User: How does a helical minibinder grip a surface where greasy side chains lie among charged ones? The target is a bacterial restriction endonuclease, and the binder has 90 residues.

Target sequence: MNHEERIKQIVEIAYDRLCGKITGQRIEVSNEASLQLQLASILKTLGELYEETPDERFIIELEKNVTLGSGTFVKSKTEKAKIDIWFSLENVKNAEKHSCAIELKYFKKTNHREPNNRYDVFKDLHNLERYGGFVNAGYLLVATDHPHYINQDNFSPDTGDFDFREGRSYSAGTELLYRTSNPYGPPITLKGTYDFSWRAVETGLSFLFIRVDPWG

Starting binder: MKKKKKKEKEFLLDLFEEFAELLREIQRKGFHEDEKTRKTLRKLLPNLIRKYVKSGMKSDPEVRKKLKKILKQLVEMGIITEEDMKKYIN

A model of the two together, with the target as the first chain:
Amino acid sequence: MNHEERIKQIVEIAYDRLCGKITGQRIEVSNEASLQLQLASILKTLGELYEETPDERFIIELEKNVTLGSGTFVKSKTEKAKIDIWFSLENVKNAEKHSCAIELKYFKKTNHREPNNRYDVFKDLHNLERYGGFVNAGYLLVATDHPHYINQDNFSPDTGDFDFREGRSYSAGTELLYRTSNPYGPPITLKGTYDFSWRAVETGLSFLFIRVDPWG
Amino acid sequence: MKKKKKKEKEFLLDLFEEFAELLREIQRKGFHEDEKTRKTLRKLLPNLIRKYVKSGMKSDPEVRKKLKKILKQLVEMGIITEEDMKKYIN
């Protein structure tokens, strides 16, 4: 099985197992740290199953610091990232490495930072599209207990670009921006094509799970 | 032996439980009849067996019992034969 297929199976099976454990009430996920713990635990167990030779090692790290292709120290603050979950299949004899970044978001109904939370999701997609120097695959998992992110009827025109409601889609090259004089962040241009489909895992909890090409 | 062997046993039992749950879900959804799924399961099983052998837990009754359940389910799903199962548990 090639490395791309192995990484895809590890992540997507782990995601399905996470959802099944929540639906079956075997675990509870109530915040981003719980999401990270539960997903990483499943990844660690399944990932070692995908070591195909005695010379391969599955390695997983949480909160991994990376530098995003910066050539200058003056700009490095905005080009540093902390990957929520990073894992790698590494061959100890030939130094071959195949790795994946997973970014997590958990938006609670009691959080009053919408629409900036909506912007931050697209910022995560933007970052993942630029991880090609660090990883071979990228994923974004957004969890929420708040229907606003999934099916709210209307957004303010000032922030309406940042829309990942059920059934929304974007073509590669789409630019998303605030339409106000004092934006929370700069415009985001997407490299990939994205379709947004939410999965209800239990009453009051839904997931958005997106594969991201780290080369865009 | 106590502390290191306990951690290795706990990990192996967790791995076996995750794999067993994966098999139950595949069978419940009818995906065990899909050739791509069958091929994937046949590729994953040798990896599972290698972890079991390297663990040094071949004589641990709890570990053997969980592995035997997994192998029996794979036979029931038509992924391996009874002969294959006997080979792996020895």
């Amino acid at each position: 099985m090639n490395h791309e297929e192995r990484i895809k199976q590890i992540v997507e099976i782990a995601y399905d197992r996470l959802c099944g454990k929540i639906t079956g009430q075997r675990i509870e996920v109530s915040n981003e740290a719980s999401l990270q713990l539960q997903l990483a635990s499943i990844l660690k167990t399944l990932g070692e199953l995908y070591e195909e030779t005695p010379d391969e090692r599955f390695i997983i790290e949480l909160e991994k610091n990376v530098t995003l292709g910066s050539g200058t120290f003056v700009k490095s603050k905005t080009e540093k990232a902390k990957i929520d979950i990073w894992f790698s299949l590494e061959n100890v004899k030939n130094a071959e490495k195949h790795s994946c970044a997973i970014e997590l978001k958990y938006f609670k109904k009691t959080n009053h930072r919408e629409p900036n939370n909506r912007y931050d999701v697209f910022k995560d997609l933007h970052n993942l599209e630029r991880y090609g120097g660090f990883v071979n695959a990228g994923y974004l998992l957004v969890a929420t207990d708040h229907p606003h992110y999934i099916n709210q009827d209307n957004f303010s025109p000032d922030t309406g670009d940042f829309d990942f409601r059920e059934g929304r889609s974007y073509s590669a090259g789409t630019e998303l921006l605030y339409r106000t004089s004092n934006p929370y962040g700069p415009p985001i241009t997407l490299k990939g094509t994205y379709d947004f489909s939410w999965r209800a895992v239990e009453t009051g909890l839904s997931f958005l799970f997106i594969r991201v090409d780290p080369w865009g | 032996m106590k502390k290191k062997k306990k951690k290795e046993k706990e990990f192996l039992l967790d791995l076996f439980e995750e794999f067993a749950e994966l098999l139950r879900e595949i069978q419940r959804k009818g995906f065990h009849e899909d050739e791509k799924t069958r091929k994937t399961l046949r590729k994953l099983l040798p990896n599972l067996i290698r972890k079991y052998v390297k663990s040094g837990m071949k004589s641990d009754p709890e570990v053997r019992k969980k592995l035997k359940k997994i192998l029996k389910q794979l036979v029931e799903m038509g992924i391996i034969t009874e002969e294959d199962m006997k080979k792996y548990i020895n």

Advisor: It has to cover nonpolar patches without leaving nearby charges unpartnered. Here two binder helices meet the target's L49, with the target's R17 on one flank and E48 and E51 on the other. All structures and binding changes here are computed predictions, not measurements. Each mutant is compared with the template, the best design so far.

User: What is the verdict on K5→Q with K54→D?

Advisor: Beneficial, by prediction, so this mutant becomes the template. Neither position, in the binder's first and second helix respectively, steadily touches the target before or after. Contacts don't explain the gain, and neither change can take sole credit.

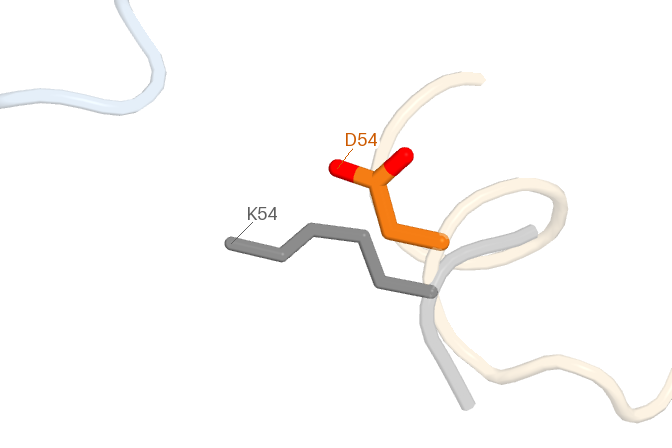
K54→D, with no target residue close enough to draw; close-ups show old side chains gray, new ones orange and target residues blue. The close-ups each come from a single predicted structure, whose polar contacts are dashed; a bond that most other predictions lack is treated as absent in the text.

User: Would E18→F be considered an affinity-maturing change?

Advisor: Yes, predicted affinity rises, and F18 is carried forward. In the first helix, glutamate forms salt bridges with the target's R17 and K21 and rests against T45. Phenylalanine gives up the bridges but covers the target's I42, T45, L46 and L49. Burying that largely nonpolar patch seems worth more than the ion pairs.

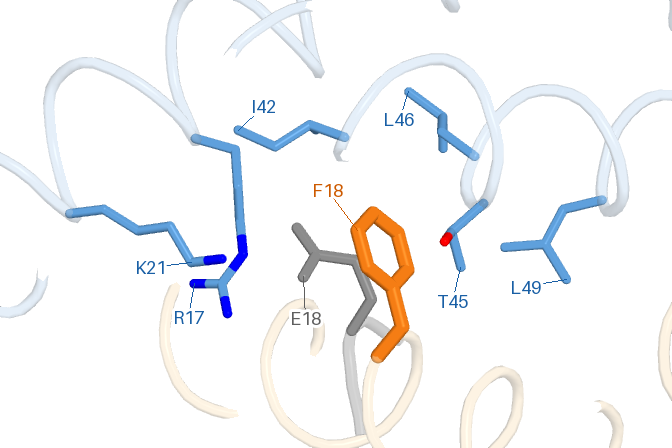
E18→F with the target's R17, K21, I42, T45, L46 and L49.

User: Is K29→I with K51→E deleterious to binding?

Advisor: Yes, severely so in the prediction, which finds no reliable pose. The binder's K29 pairs with the target's D16, and its K51 with the target's E48 and E51. The mutant removes both positive charges and puts an acid beside acids, a plausible cause, though the two effects can't be separated.

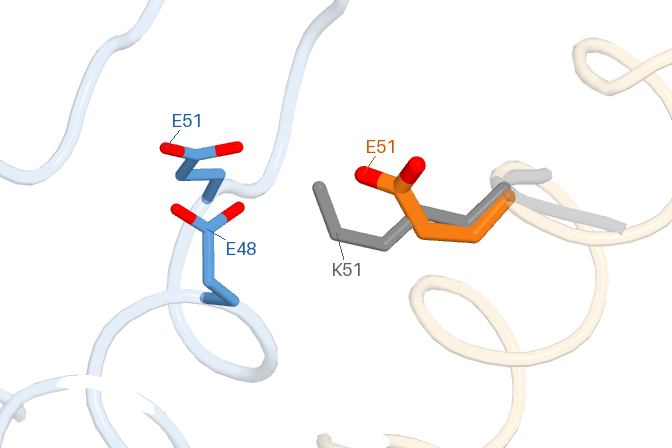
K51→E, laid onto the template's pose, with the target's E48 and E51.

User: Relative to the template, would F18→L be expected to raise or lower binding?

Advisor: Lower it, most likely. Leucine still meets the target's T45 and L46 but misses I42 and L49, and the binder's L15 also loses L49. The patch apparently rewards the ring's breadth as well as its hydrophobicity.

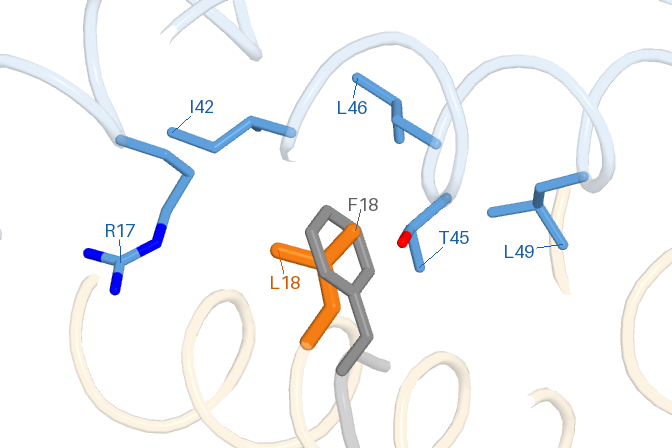
F18→L with the target's R17, I42, T45, L46 and L49.

User: Is the mutant with E21→D and E25→S an improvement?

Advisor: No, it is predicted to be a long step backward. Both first-helix glutamates form salt bridges with the target's R17. Aspartate keeps its bridge, but serine only grazes R17. The binder's L15 and F18 also leave the target's L49, and its K51 loses the bridge to E48, so shorter side chains here may shift the whole helix.

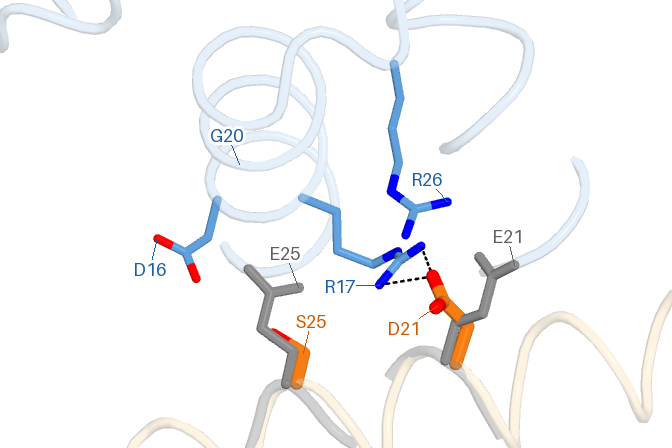
E21→D and E25→S with the target's D16, R17, G20 and R26.

User: Is binding impaired by F18→D?

Advisor: Yes, predicted binding is badly impaired, with no convincing docked arrangement. A short, charged side chain replaces the ring covering the target's I42, T45, L46 and L49. Aspartate probably costs too much to bury there and is too short for the salt bridges glutamate makes.

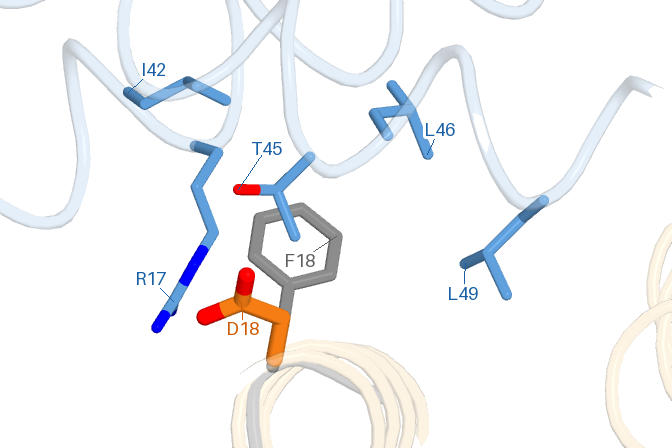
F18→D, laid onto the template's pose, with the target's R17, I42, T45, L46 and L49.

User: Verdict on E25→Q?

Advisor: Detrimental, in the prediction. Glutamine avoids glutamate's repulsion from the target's D16 and hydrogen-bonds to D16's backbone and to R17. However, the salt bridge to R17 goes, as does the one between the binder's K51 and the target's E48. Neutral hydrogen bonds seem an incomplete substitute.

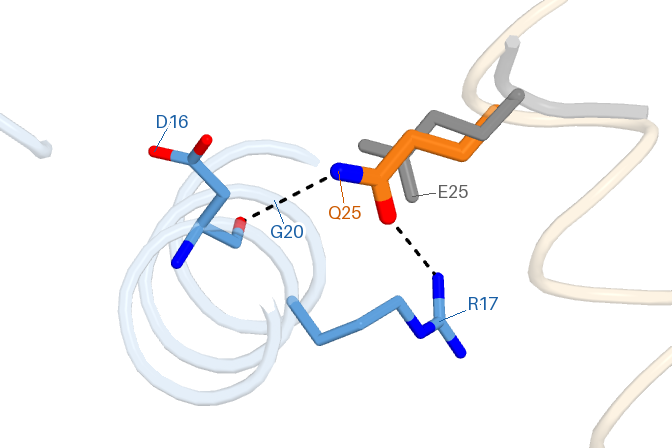
E25→Q with the target's D16, R17 and G20.

User: Would E21→D with T40→S mature affinity?

Advisor: No, computed affinity erodes sharply. In the second helix, serine turns a glancing contact into a hydrogen bond with the target's Q9, but aspartate now hardly reaches the target's R17. Both mutants carrying D21 fare badly, which suggests length matters, although neither isolates it.

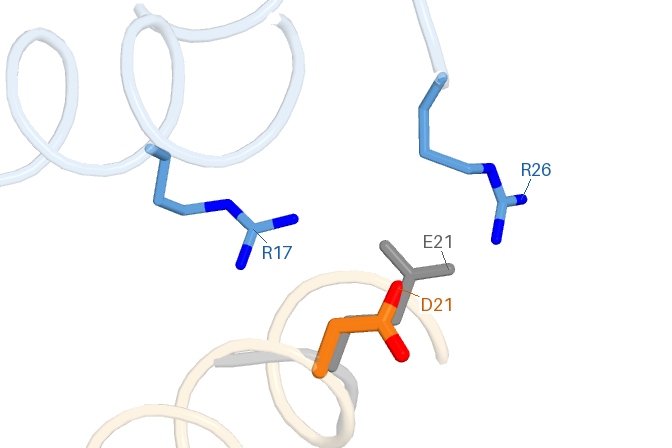
E21→D with the target's R17 and R26.

User: Is L15→T with E21→T deleterious?

Advisor: Yes, strongly deleterious as modelled, and the binder's placement becomes uncertain. Leucine lies against the target's T45 and L49, while glutamate pairs with R17. Threonine offers neither the nonpolar reach nor the charge, so either loss could be responsible.

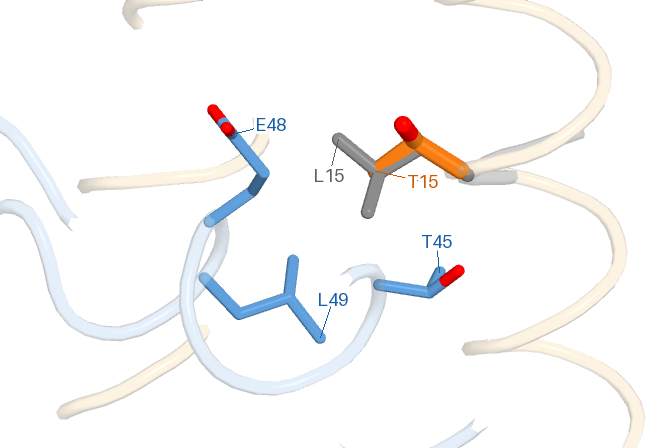
L15→T, laid onto the template's pose, with the target's T45, E48 and L49.

User: Should E21→I raise or lower binding?

Advisor: Lower it greatly, the prediction says, leaving no dependable pose. Isoleucine cannot replace the salt bridge to the target's R17. As a single change, it supports the idea that this position needs an acid.

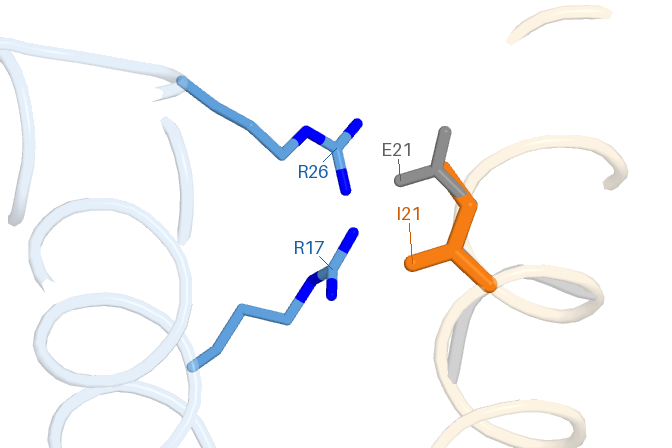
E21→I, laid onto the template's pose, with the target's R17 and R26.

User: Does F19→Y with R50→E improve on the template?

Advisor: No, it is a large predicted setback, without a credible complex. The binder's F19 touches the target's L49, and its R50 hydrogen-bonds to the backbone of the target's E51 while lying along T53 and P54. A hydroxyl in a greasy contact or an acid facing an acidic loop could each do harm.

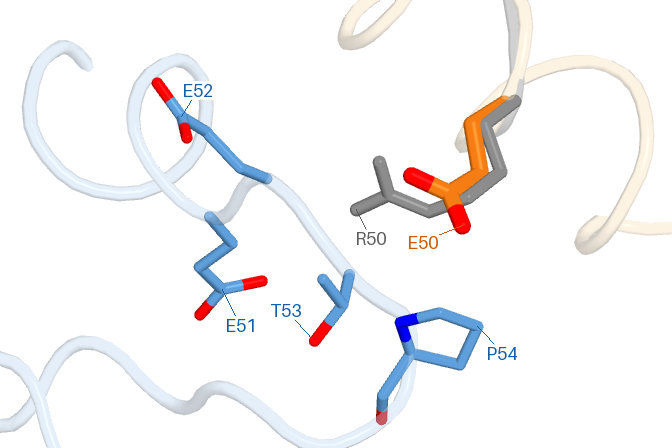
R50→E, laid onto the template's pose, with the target's E51, E52, T53 and P54.

User: Does L44→M impair binding?

Advisor: Yes, heavily in the prediction, where the binder no longer docks with confidence. This second-helix leucine nestles against the target's L49 and Y50. Methionine is also nonpolar, so leucine's branched, less flexible shape may be what counts.

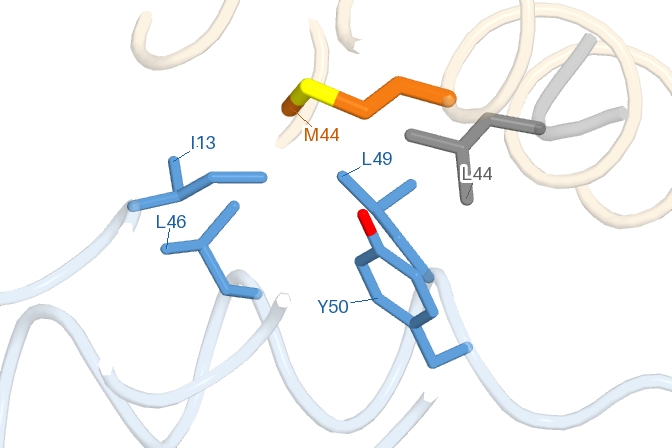
L44→M with the target's I13, L46, L49 and Y50.

User: And the verdict on F11→D with T37→I?

Advisor: Neutral, as computed, so the template stays. In the first helix, phenylalanine leans on the target's E48, whereas aspartate makes no lasting contact, and neither does position 37 before or after. The binder's K51 also loses its bridge to E48. Both the ring and that bridge look dispensable here, unless isoleucine somehow compensates.

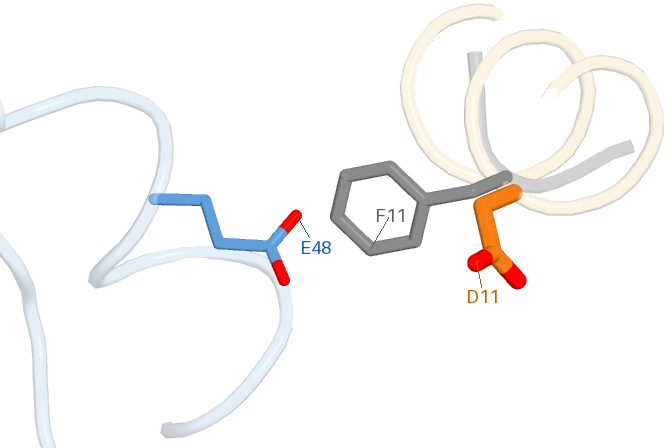
F11→D with the target's E48.

User: Would E25→V count as affinity-maturing?

Advisor: No, predicted affinity falls steeply, and no pose is trustworthy. Valine offers the target's R17 neither glutamate's charge nor glutamine's hydrogen bond, which may explain why it fares worse than both.

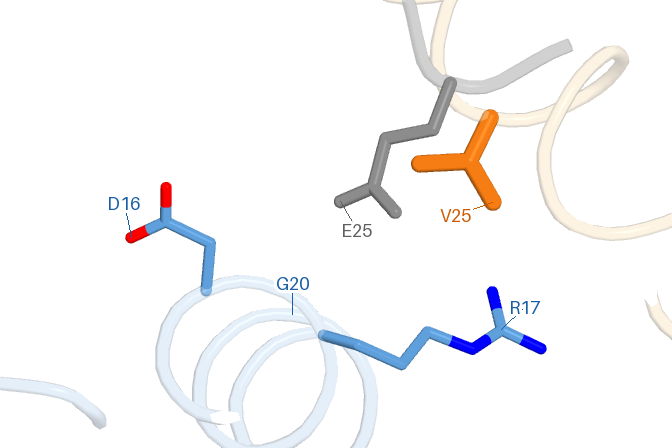
E25→V with the target's D16, R17 and G20.

User: Is L44→Q deleterious to binding?

Advisor: Yes, very much so by prediction, with the docking left unresolved. A polar amide replaces leucine's contact with the target's L49 and Y50. Like methionine, glutamine lacks leucine's shape, and it probably pays a further price for burial.

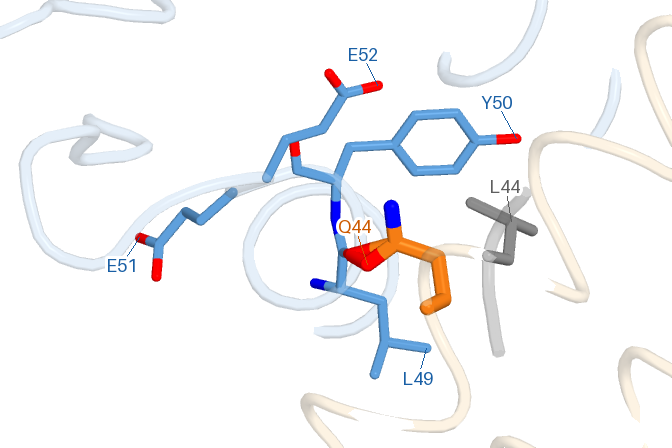
L44→Q with the target's L49, Y50, E51 and E52.

User: Would F11→H be expected to raise or lower binding?

Advisor: Raise it, most likely, and H11 joins the template. Phenylalanine merely rests against the target's E48, while histidine hydrogen-bonds to it. A ring that can donate to a carboxylate seems the better match, even though the binder's L48 loses contact with the target's L49.

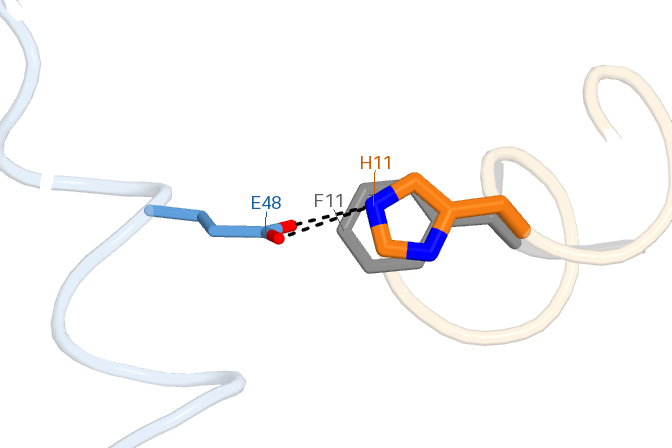
F11→H with the target's E48.

User: Is the L15→S mutant an improvement?

Advisor: No, it falls far behind in the prediction. Leucine presses on the target's L49, whereas serine only brushes T45. The binder's K51 gains a hydrogen bond to the backbone of the target's E48, but that apparently cannot repay the lost nonpolar cover.

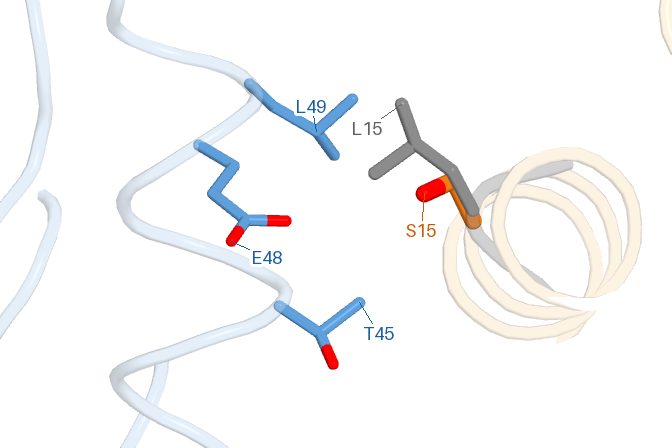
L15→S with the target's T45, E48 and L49.

User: Is binding impaired by F16→A with K43→F?

Advisor: Not at all; predicted binding is enhanced, and both changes are kept. Position 16 has no stable target contact either way. In the second helix, lysine touches only the target's M1, while phenylalanine spreads across M1, R6, Y50 and E52. The binder's T40 also settles against the target's Q9, and its L48 regains L49. The wider packing is a plausible cause, but no mutant separates the two changes.

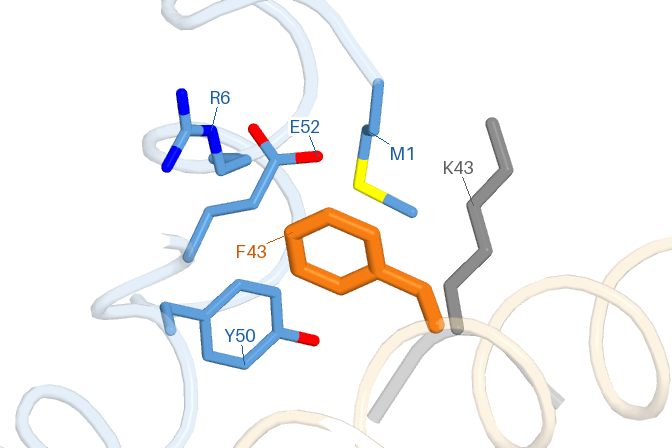
K43→F with the target's M1, R6, Y50 and E52.

User: Which design is best overall, and what does this target want?

Advisor: That last mutant, which carries K5→Q, F11→H, F16→A, E18→F, K43→F and K54→D. It is predicted to bind far better than the starting design, with a confidently modelled interface.

Final binder: MKKKQKKEKEHLLDLAEFFAELLREIQRKGFHEDEKTRKTLRFLLPNLIRKYVDSGMKSDPEVRKKLKKILKQLVEMGIITEEDMKKYIN

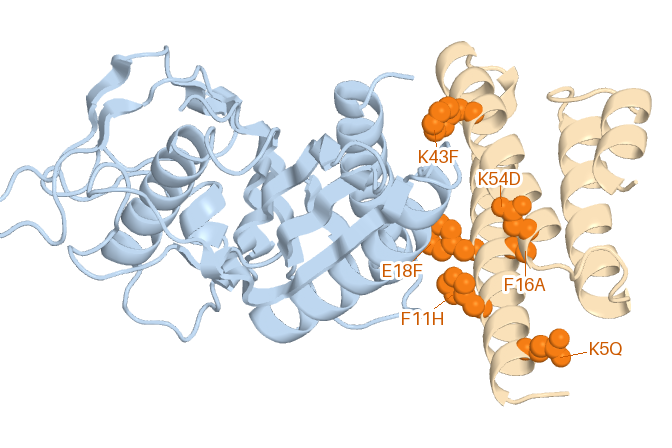
The final complex, with the target pale blue, the binder pale orange and side chains that differ from the start as orange spheres.

The predictions favor a nonpolar core around the target's L49: a broad aromatic at binder position 18, leucines at 15 and 44, and probably phenylalanines at 19 and 43. Around it, they favor glutamates at binder positions 21 and 25 facing the target's R17, and histidine at 11 donating a hydrogen bond to E48. The binder's K29, R50 and K51 look worth keeping opposite the target's acidic residues, though they change only in double mutants.

The predictions disfavor small or polar side chains in the core, even methionine at binder position 44, along with shortening or neutralizing the acids facing the target's R17 and, more tentatively, placing acids opposite its E51 loop.